A phenylalanine flanked in sequence by two aspartates, and set in a loop, was the most distinctive residue of the surface examined here. It belonged to a TonB-linked outer membrane protein of the SusC/RagA family from Marinilabiliaceae, and the sequence used may represent a single domain of that protein. The binder was a 125-residue nanobody (VHH), numbered sequentially along its chain rather than by an antibody convention. Every structure described below, and every gain, loss or absence of change, was estimated by computation and not measured.

The target sequence was: MKKALLLFAMVTFMSMSSFTGEKNNKAKATVVAKTSINGSVMDETTGETLVGVEVILEGTDLKTYTDFDGHFTFDGVSVGKYTVNAKLISYNEIKGRELKVEASTHNHIAFKMKQANK

The starting nanobody was: QVQLQESGGGLVQPGGSLRLSCAASGFTISTYNMGWFRQAPGKEREFVAASYARGGITNYADSVKGRFTISTDNAKNTVYLQMNSLNSGDTAVYYCAAIPSSPDSKTKGRRRVYWGQGTQVTVSS

Structure prediction before any mutation:
């Protein structure tokens, strides 16, 4: 049933594109589905939750910081593939962590960061 | 039994300074990560600054870097937030927070966040 639903959704999407009858290339490039990303960051060795970690969705202007429990949230994220980076002073930066964001599913990512030169 | 007592909030003019204090009891701050968060009316709580138990490691939100300084005094078991060059965007209730720097076997690896009562900072001309 999920496969059939996905196929139906893709056909509907293509039909909606042709349904407008008006050629607006910007409209075809825009994905209107918005969702959120939730995540966590902890010290790889100690399990310490890391507060104030700068988390960036690469290729966007979206940036947030982890809460005191090591959690973070991005809201209003369009569906698609993203690279997520995490940075904290005295820790090795995490770069290139990929995440596929989907409209109707929870989008979760967890980082374990290693202390720099420790 | 863990308690965090905040003080030092108040009314200040733009460009002014305040120093917030958070006196801790029931634990030794040298084994805890200490932090400051703030919440303006109608907004979600946001990170301001943190001091990690590991030797002087500190971190700041971009909006306060260069203006705010977190520090600790282990002898007084107190954490401070020095706030300089204040502007209207800094108006909020400021909360002190604490979490053990390592998992506690008593809590089976889960760590509890302790919060102070908050202190109001108002920046107005």
């Amino acid at each position: 049933m999920k496969k059939a639903l996905l196929l139906f959704a893709m056909v509907t999407f293509m039909s909606m594109s042709s349904f407008t009858g008006e050629k607006n290339n910007k409209a075809k490039a825009t994905v209107v589905a918005k969702t959120s990303i939730n995540g966590s960051v902890m010290d790889e060795t100690t399990g310490e939750t890391l507060v104030g970690v700068e988390v960036i969705l690469e290729g966007t202007d979206l940036k947030t910081y982890t809460d005191f429990d090591g959690h973070f949230t991005f809201d209003g994220v369009s569906v698609g593939k993203y690279t997520v980076n995490a940075k904290l002073i005295s820790y090795n930066e995490i770069k290139g962590r990929e995440l596929k964001v989907e409209a109707s599913t929870h989008n979760h990512i967890a980082f374990k960061m290693k202390q720099a030169n420790k | 039994q863990v308690q965090l007592q905040e003080s030092g909030g108040g009314l200040v003019q733009p460009g002014g300074s305040l120093r917030l204090s958070c006196a801790a009891s029931g634990f030794t701050i040298s084994t805890y990560n200490m932090g400051w968060f703030r919440q303006a009316p109608g907004k979600e709580r946001e990170f301001v600054a943190a001091s990690y138990a590991r030797g002087g490691i500190t971190n700041y939100a971009d909006s306060v870097k260069g203006r705010f300084t977190i520090s600790t005094d282990n002898a007084k078991n107190t954490v401070y937030l020095q706030m300089n060059s204040l502007n209207s965007g800094d108006t909020a209730v400021y909360y002190c927070a604490a979490i053990p720097s390592s998992p506690d076997s008593k809590t089976k690896g889960r760590r509890r966040v302790y919060w102070g009562q908050g202190t109001q900072v108002t920046v107005s001309s």

A script chose the replacements, and each variant was compared with the best design up to that point, the incumbent. The starting design could not be placed on the target with confidence, so none of its residues had dependable contacts.

The first trial, Y52R, exchanged an aromatic residue of the binder's CDR2, with no established partner on the target, for a long, positively charged one. Computed binding stayed about level, and the starting design remained the incumbent. The position of the variant on the target was just as uncertain, so the tolerance of arginine could not be traced to any interaction.

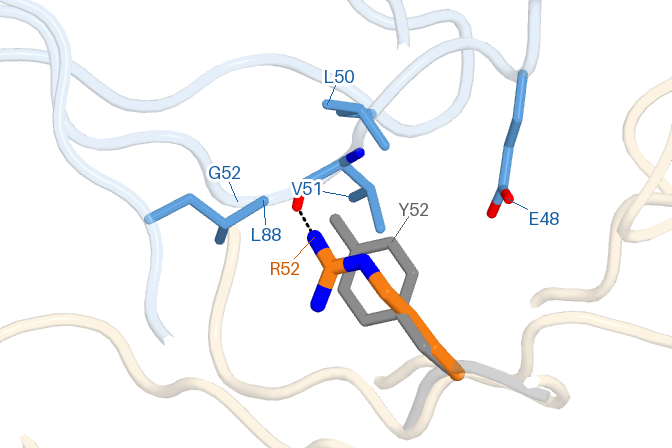
Y52R is shown near target E48, L50, V51, G52 and L88, with the old side chain in gray, the new one in orange and the target's residues in blue. These views use one predicted model apiece and draw its polar contacts as dashes; the discussion ignores those that don't recur across predictions.

In trial 2, A97I enlarged an alanine at the base of CDR3, whose contacts were likewise unknown. The calculation disfavored it. No reliable complex emerged, although a branched side chain may have been hard to accommodate where the loop leaves the framework.

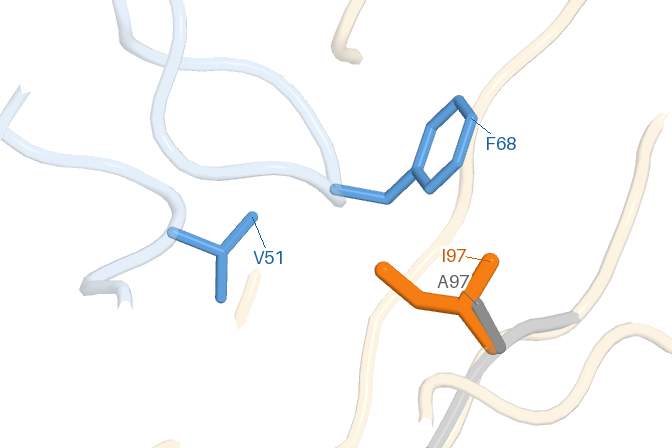
A97I is shown with target V51 and F68, the old binder superimposed on the new pose.

Trial 3 introduced G35E at the end of CDR1, where the glycine had no assignable contact. Computed binding went down. The binding mode remained unresolved, leaving it unclear whether the added bulk, the negative charge or both were responsible.

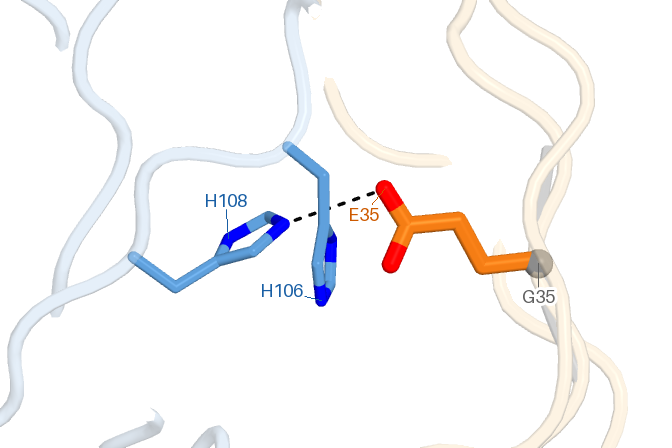
G35E is shown with target H106 and H108, the old binder superimposed on the new pose.

With S101D, trial 4 placed a negative charge within CDR3, at a serine with no known partner. This replacement was expected to hurt. The aspartate could not be located against the target either, and no contact explained the loss.

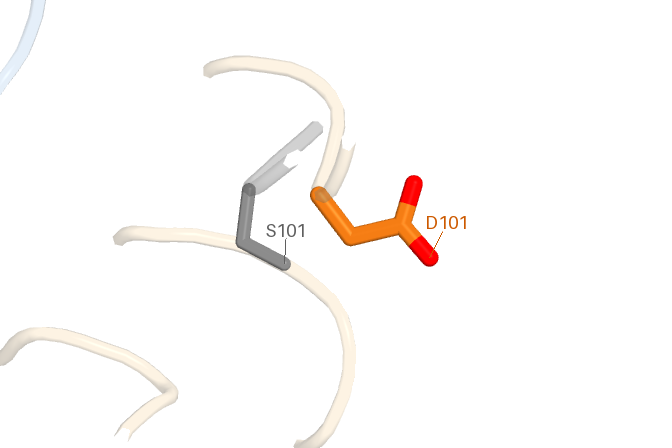
S101D is shown with the old binder superimposed on the new pose and no target residue near enough to draw.

Trial 5 returned to the CDR1 glycine, still without defined contacts, and made G35V. The calculation disfavored the valine. There was again no trustworthy pose, but since a neutral side chain had now lost along with an acidic one, charge alone seemed an unlikely explanation.

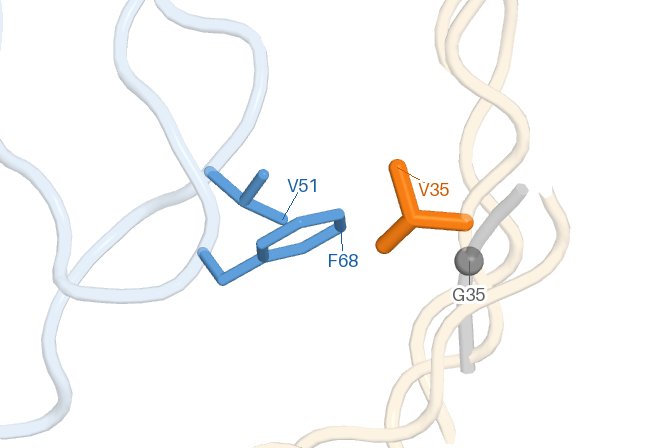
G35V is shown with target V51 and F68.

In trial 6, S101P substituted proline, which restricts the backbone, for the unplaced CDR3 serine. Computed binding was essentially unchanged, and the proline was not retained. The complex stayed uncertain. Taken with S101D, the result suggested that the serine hydroxyl was dispensable and that something particular to aspartate, perhaps its charge, had been unwelcome.

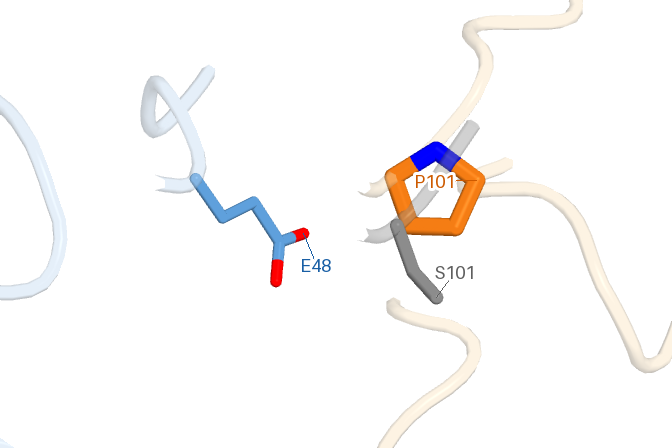
S101P is shown with target E48.

Trial 7 tested V113Y near the far end of CDR3, where the valine had no dependable contact. The result was a fall in computed binding. The tyrosine brought a large ring and a hydroxyl, but without a settled pose neither could be singled out as the cause.

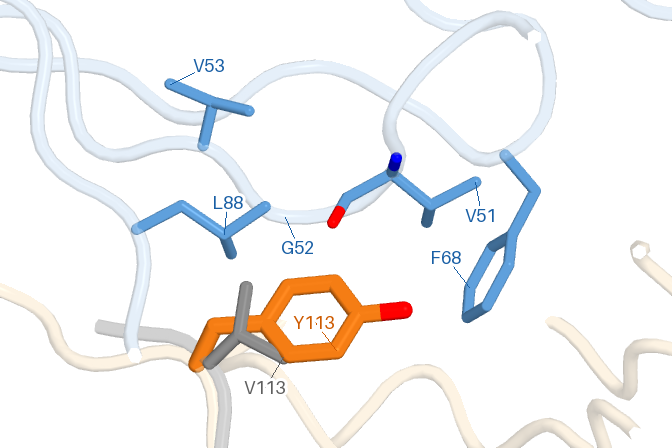
V113Y is shown with target V51, G52, V53, F68 and L88, the old binder superimposed on the new pose.

I99L, in trial 8, moved the branch point of a hydrophobic CDR3 side chain whose partners were undetermined. It was expected neither to help nor to hurt, and the incumbent stood. The nanobody still had no clear position on the target, and the two isomers were presumably too alike to make a difference.

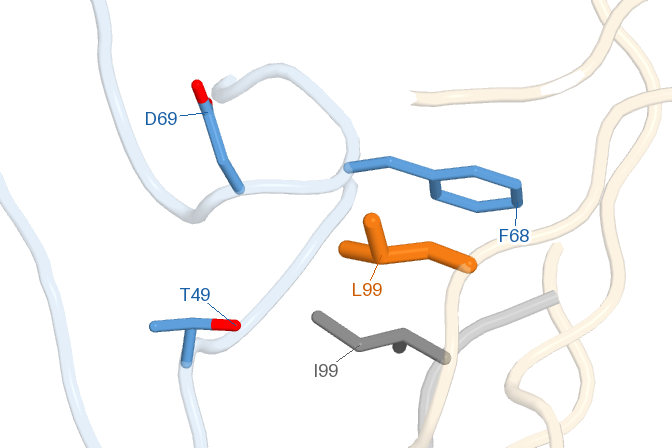
I99L is shown with target T49, F68 and D69.

Trial 9 made Y52S, reducing the CDR2 tyrosine, with its unknown contacts, to a small residue that also carries a hydroxyl. Computed binding went down. No contacts could be assigned to the serine, but the contrast with arginine hinted that side-chain size or reach mattered here.

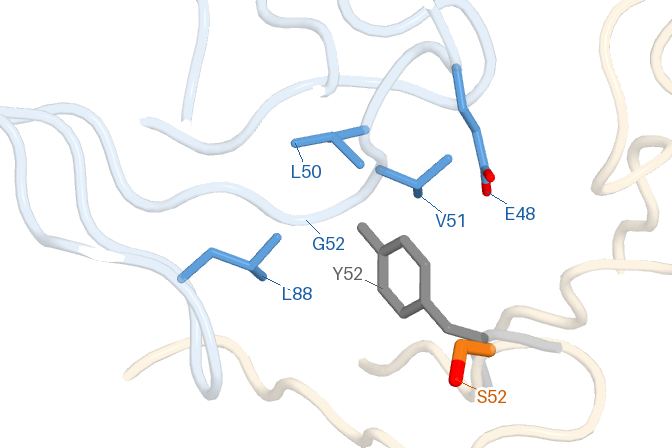
Y52S is shown with target E48, L50, V51, G52 and L88.

In trial 10, G35R put a long basic side chain in place of the CDR1 glycine, which had no identified partner. It was disfavored by the calculation and gave no credible pose. Acidic, hydrophobic and basic replacements had now all lost at this position. The simplest inference was that it had little room for a side chain, or depended on the backbone freedom of glycine.

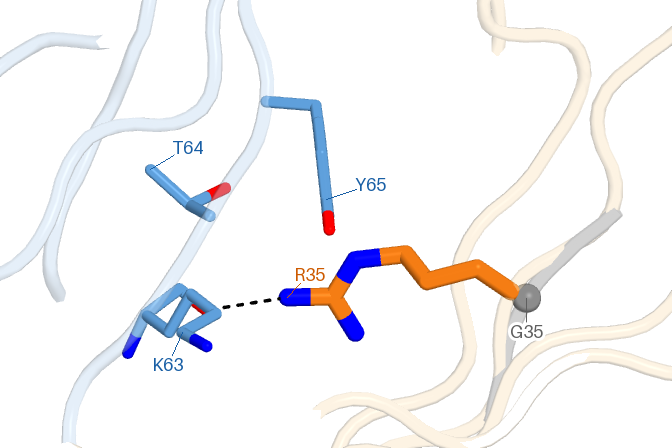
G35R is shown with target K63, T64 and Y65, the old binder superimposed on the new pose.

Trial 11, V113F, offered an aromatic ring without a hydroxyl in place of the unplaced CDR3 valine. The phenylalanine was expected to hurt. Although the complex remained undefined, the shared result with tyrosine pointed to the bulk of the ring as the probable difficulty.

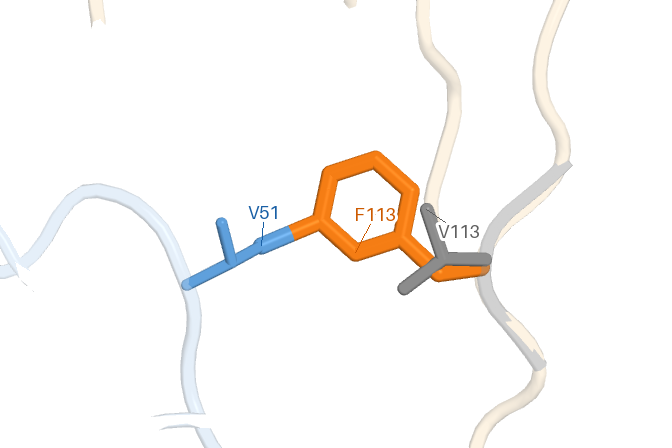
V113F is shown with target V51, the old binder superimposed on the new pose.

For trial 12, A97S added a hydroxyl to the alanine at the base of CDR3, for which no contact had been established. Computed binding hardly moved, and the starting design was kept. This variant could nevertheless be placed on the target, with binder S97 resting against target F68. A small residue beside that ring would be consistent with both the tolerance of serine and the loss with isoleucine.

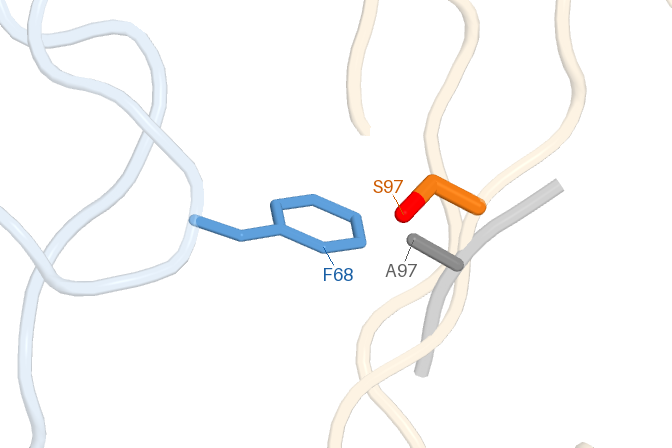
A97S is shown with target F68.

Trial 13 applied Y52T to the CDR2 tyrosine, whose partners in the incumbent were still undefined. The calculation disfavored it, and the pose was unreliable. Both short replacements had thus lost while the long arginine had held level, which supported a tentative preference for a large side chain.

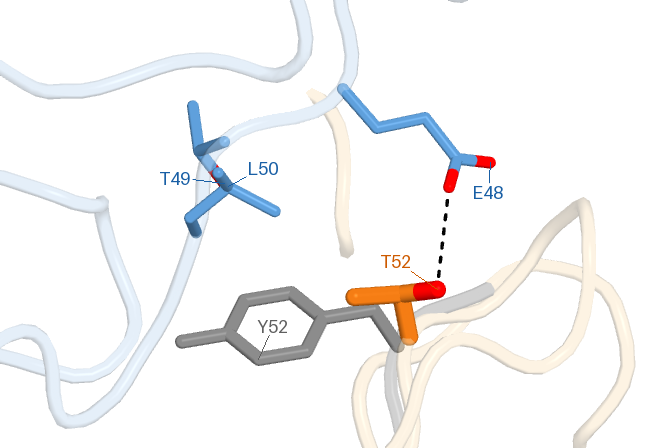
Y52T is shown with target E48, T49 and L50, the old binder superimposed on the new pose.

In trial 14, I57F exchanged another CDR2 residue without assignable contacts, an isoleucine, for phenylalanine. Computed binding went up by a large margin, and the variant became the incumbent. The nanobody now took a defined position, with binder F57 lying against the target loop formed by L88, I89, S90 and Y91. That stretch offered aliphatic and aromatic surface, and a broad, flat ring probably covered it better than isoleucine could, giving the complex an anchor.

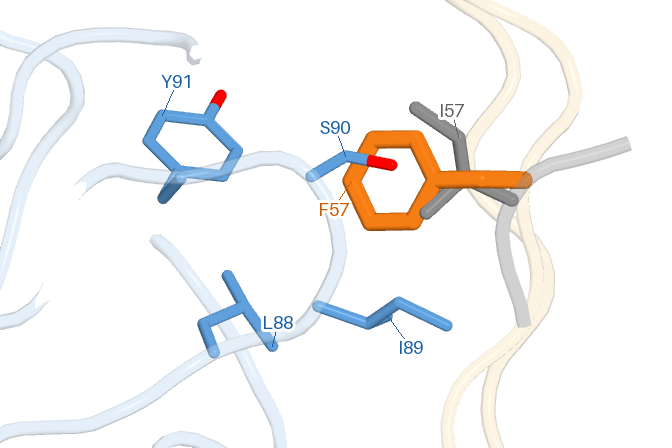
I57F is shown with target L88, I89, S90 and Y91.

Trial 15 added G55R to the I57F design, at a CDR2 glycine that made no persistent contact with the target. The calculation favored it, and I57F/G55R became the incumbent. Binder R55 formed salt bridges with target D43 and E48, hydrogen-bonded to T46 and Y91, and lay against Q115. Elsewhere, a hydrogen bond from binder R111 to target T49 disappeared. The arginine apparently more than repaid that loss, since its length and its positively charged, hydrogen-donating tip suited the acidic patch next to the loop already covered by F57.

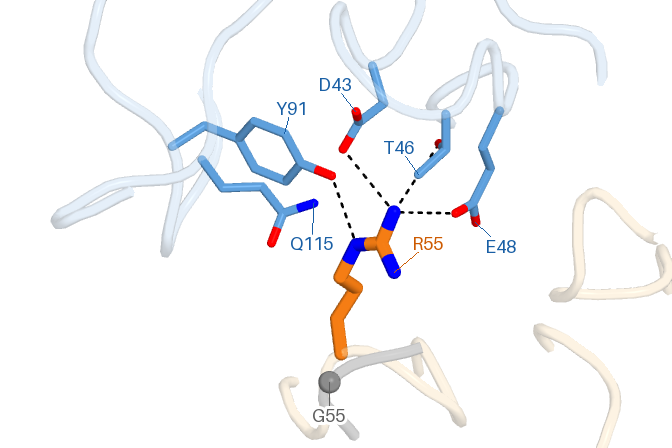
G55R is shown with target D43, T46, E48, Y91 and Q115.

Trial 16 made F57R, replacing the ring that rested on target L88, I89, S90 and Y91. Computed binding went down steeply, and the incumbent was retained. The nanobody could no longer be positioned with confidence, even though R55 was still present. A flexible, charged side chain was probably a poor match for this largely nonpolar loop. Arginine had been useful only two positions away, but there it had carboxylates to pair with.

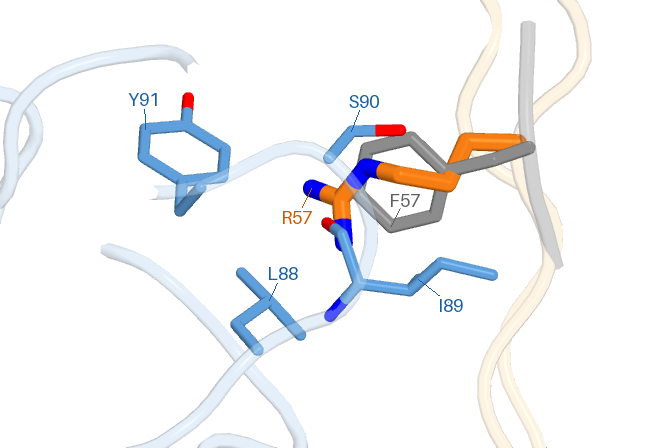
F57R is shown with target L88, I89, S90 and Y91, the variant superimposed on the earlier design's pose.

In trial 17, A98G removed the methyl group of a CDR3 alanine that only grazed target F68. The replacement was expected to help, and I57F/G55R/A98G became the incumbent. The glycine made similarly marginal contact with F68, so the contacts did not explain the gain. Extra room or backbone freedom at the base of CDR3 may have let neighboring residues settle against the target, but this remained conjecture.

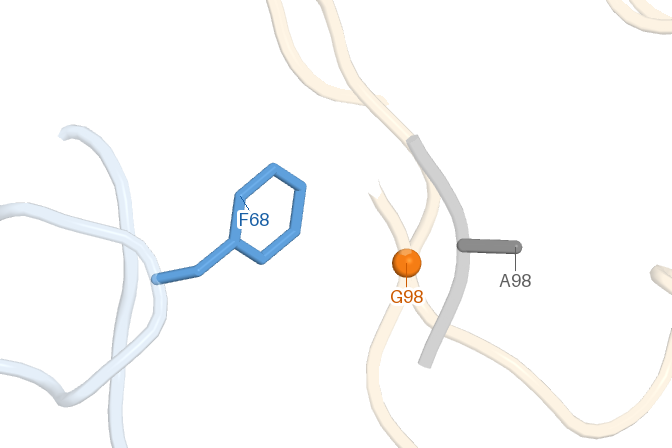
A98G is shown with target F68.

Trial 18, F57V, substituted a small hydrophobic residue for the phenylalanine covering target L88 through Y91. It was strongly disfavored by the calculation, and the incumbent stood. Binder V57 only brushed I89 and S90 and did not reach L88 or Y91. Binder R55 gained nonpolar contact with target Y91 but lost its salt bridges to D43 and E48. Hydrophobic character alone therefore seemed insufficient, as isoleucine had also suggested. The ring probably both covered the loop and held CDR2 where the arginine could reach its acidic partners.

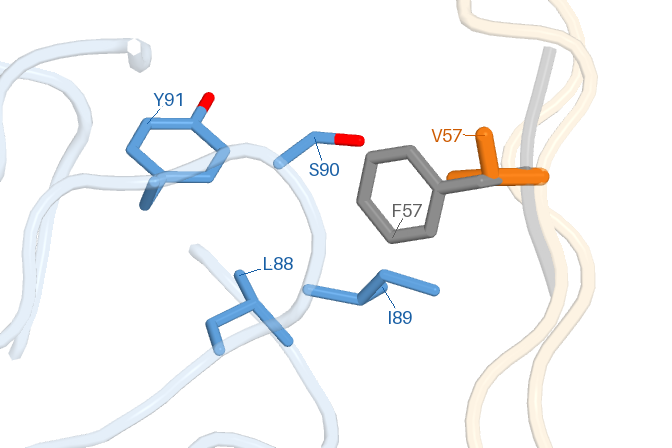
F57V is shown with target L88, I89, S90 and Y91.

The best design overall was I57F/G55R/A98G, whose computed binding was far above that of the starting nanobody. Its sequence was: QVQLQESGGGLVQPGGSLRLSCAASGFTISTYNMGWFRQAPGKEREFVAASYARRGFTNYADSVKGRFTISTDNAKNTVYLQMNSLNSGDTAVYYCAGIPSSPDSKTKGRRRVYWGQGTQVTVSS

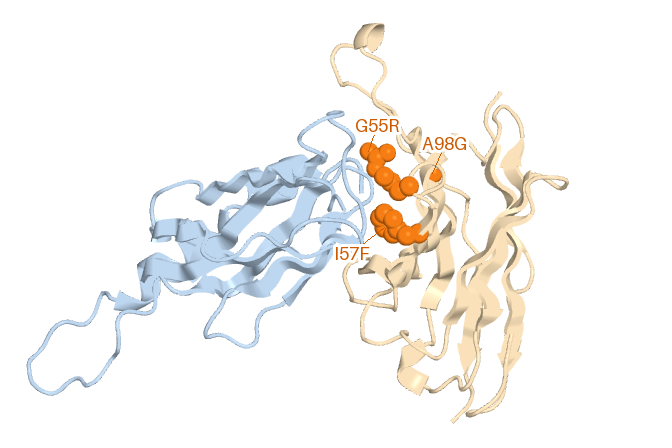
The whole final complex is shown with the target in pale blue, the binder in pale orange and the side chains that differ from the start as orange spheres.

The predicted interface was moderately confident, and much of it lay in CDR2. Binder F57 covered target L88 through Y91, while R55 paired with D43 and E48, hydrogen-bonded to Y91 and rested on Q115. Binder Y52 lay on target L50 and V51 and hydrogen-bonded to the V51 backbone, which offered a plausible reason, in hindsight, for the losses with shorter residues. Binder N59 hydrogen-bonded to the backbone of target G52 and touched L88 and I89.

Target F68 was surrounded by binder A97, I99 and V113 from CDR3 and by framework F37, which also met V51 and D67. Target E48 received a hydrogen bond from binder N33 and lay against P103. The framework extended the interface, with F47 on target V51, G52 and Y65, and A61 on Y65. Binder D62 formed a salt bridge with target K63 and a backbone hydrogen bond with Y65, although it sat close to the like charge of E54. Of the residues around these patches, N33, N59, P103 and the framework positions were never varied, so their importance rested on the model alone.

For this target, the predictions favored above all an aromatic ring at binder position 57, against the L88 to Y91 loop, supported by a long, positively charged residue at 55 that could reach D43 and E48. They also favored a large side chain at 52, beside target L50 and V51. Around target F68 they preferred modest sizes: alanine or serine at 97, glycine at 98, isoleucine or leucine at 99, and valine at 113. The choices to avoid were arginine or a smaller aliphatic residue at 57, short polar residues at 52, isoleucine at 97, aromatic rings at 113, aspartate at 101, and each side chain tried in place of G35. The preferences at 55, 57 and 98 were the best supported, because the others came from comparisons with a starting design whose position on the target was uncertain.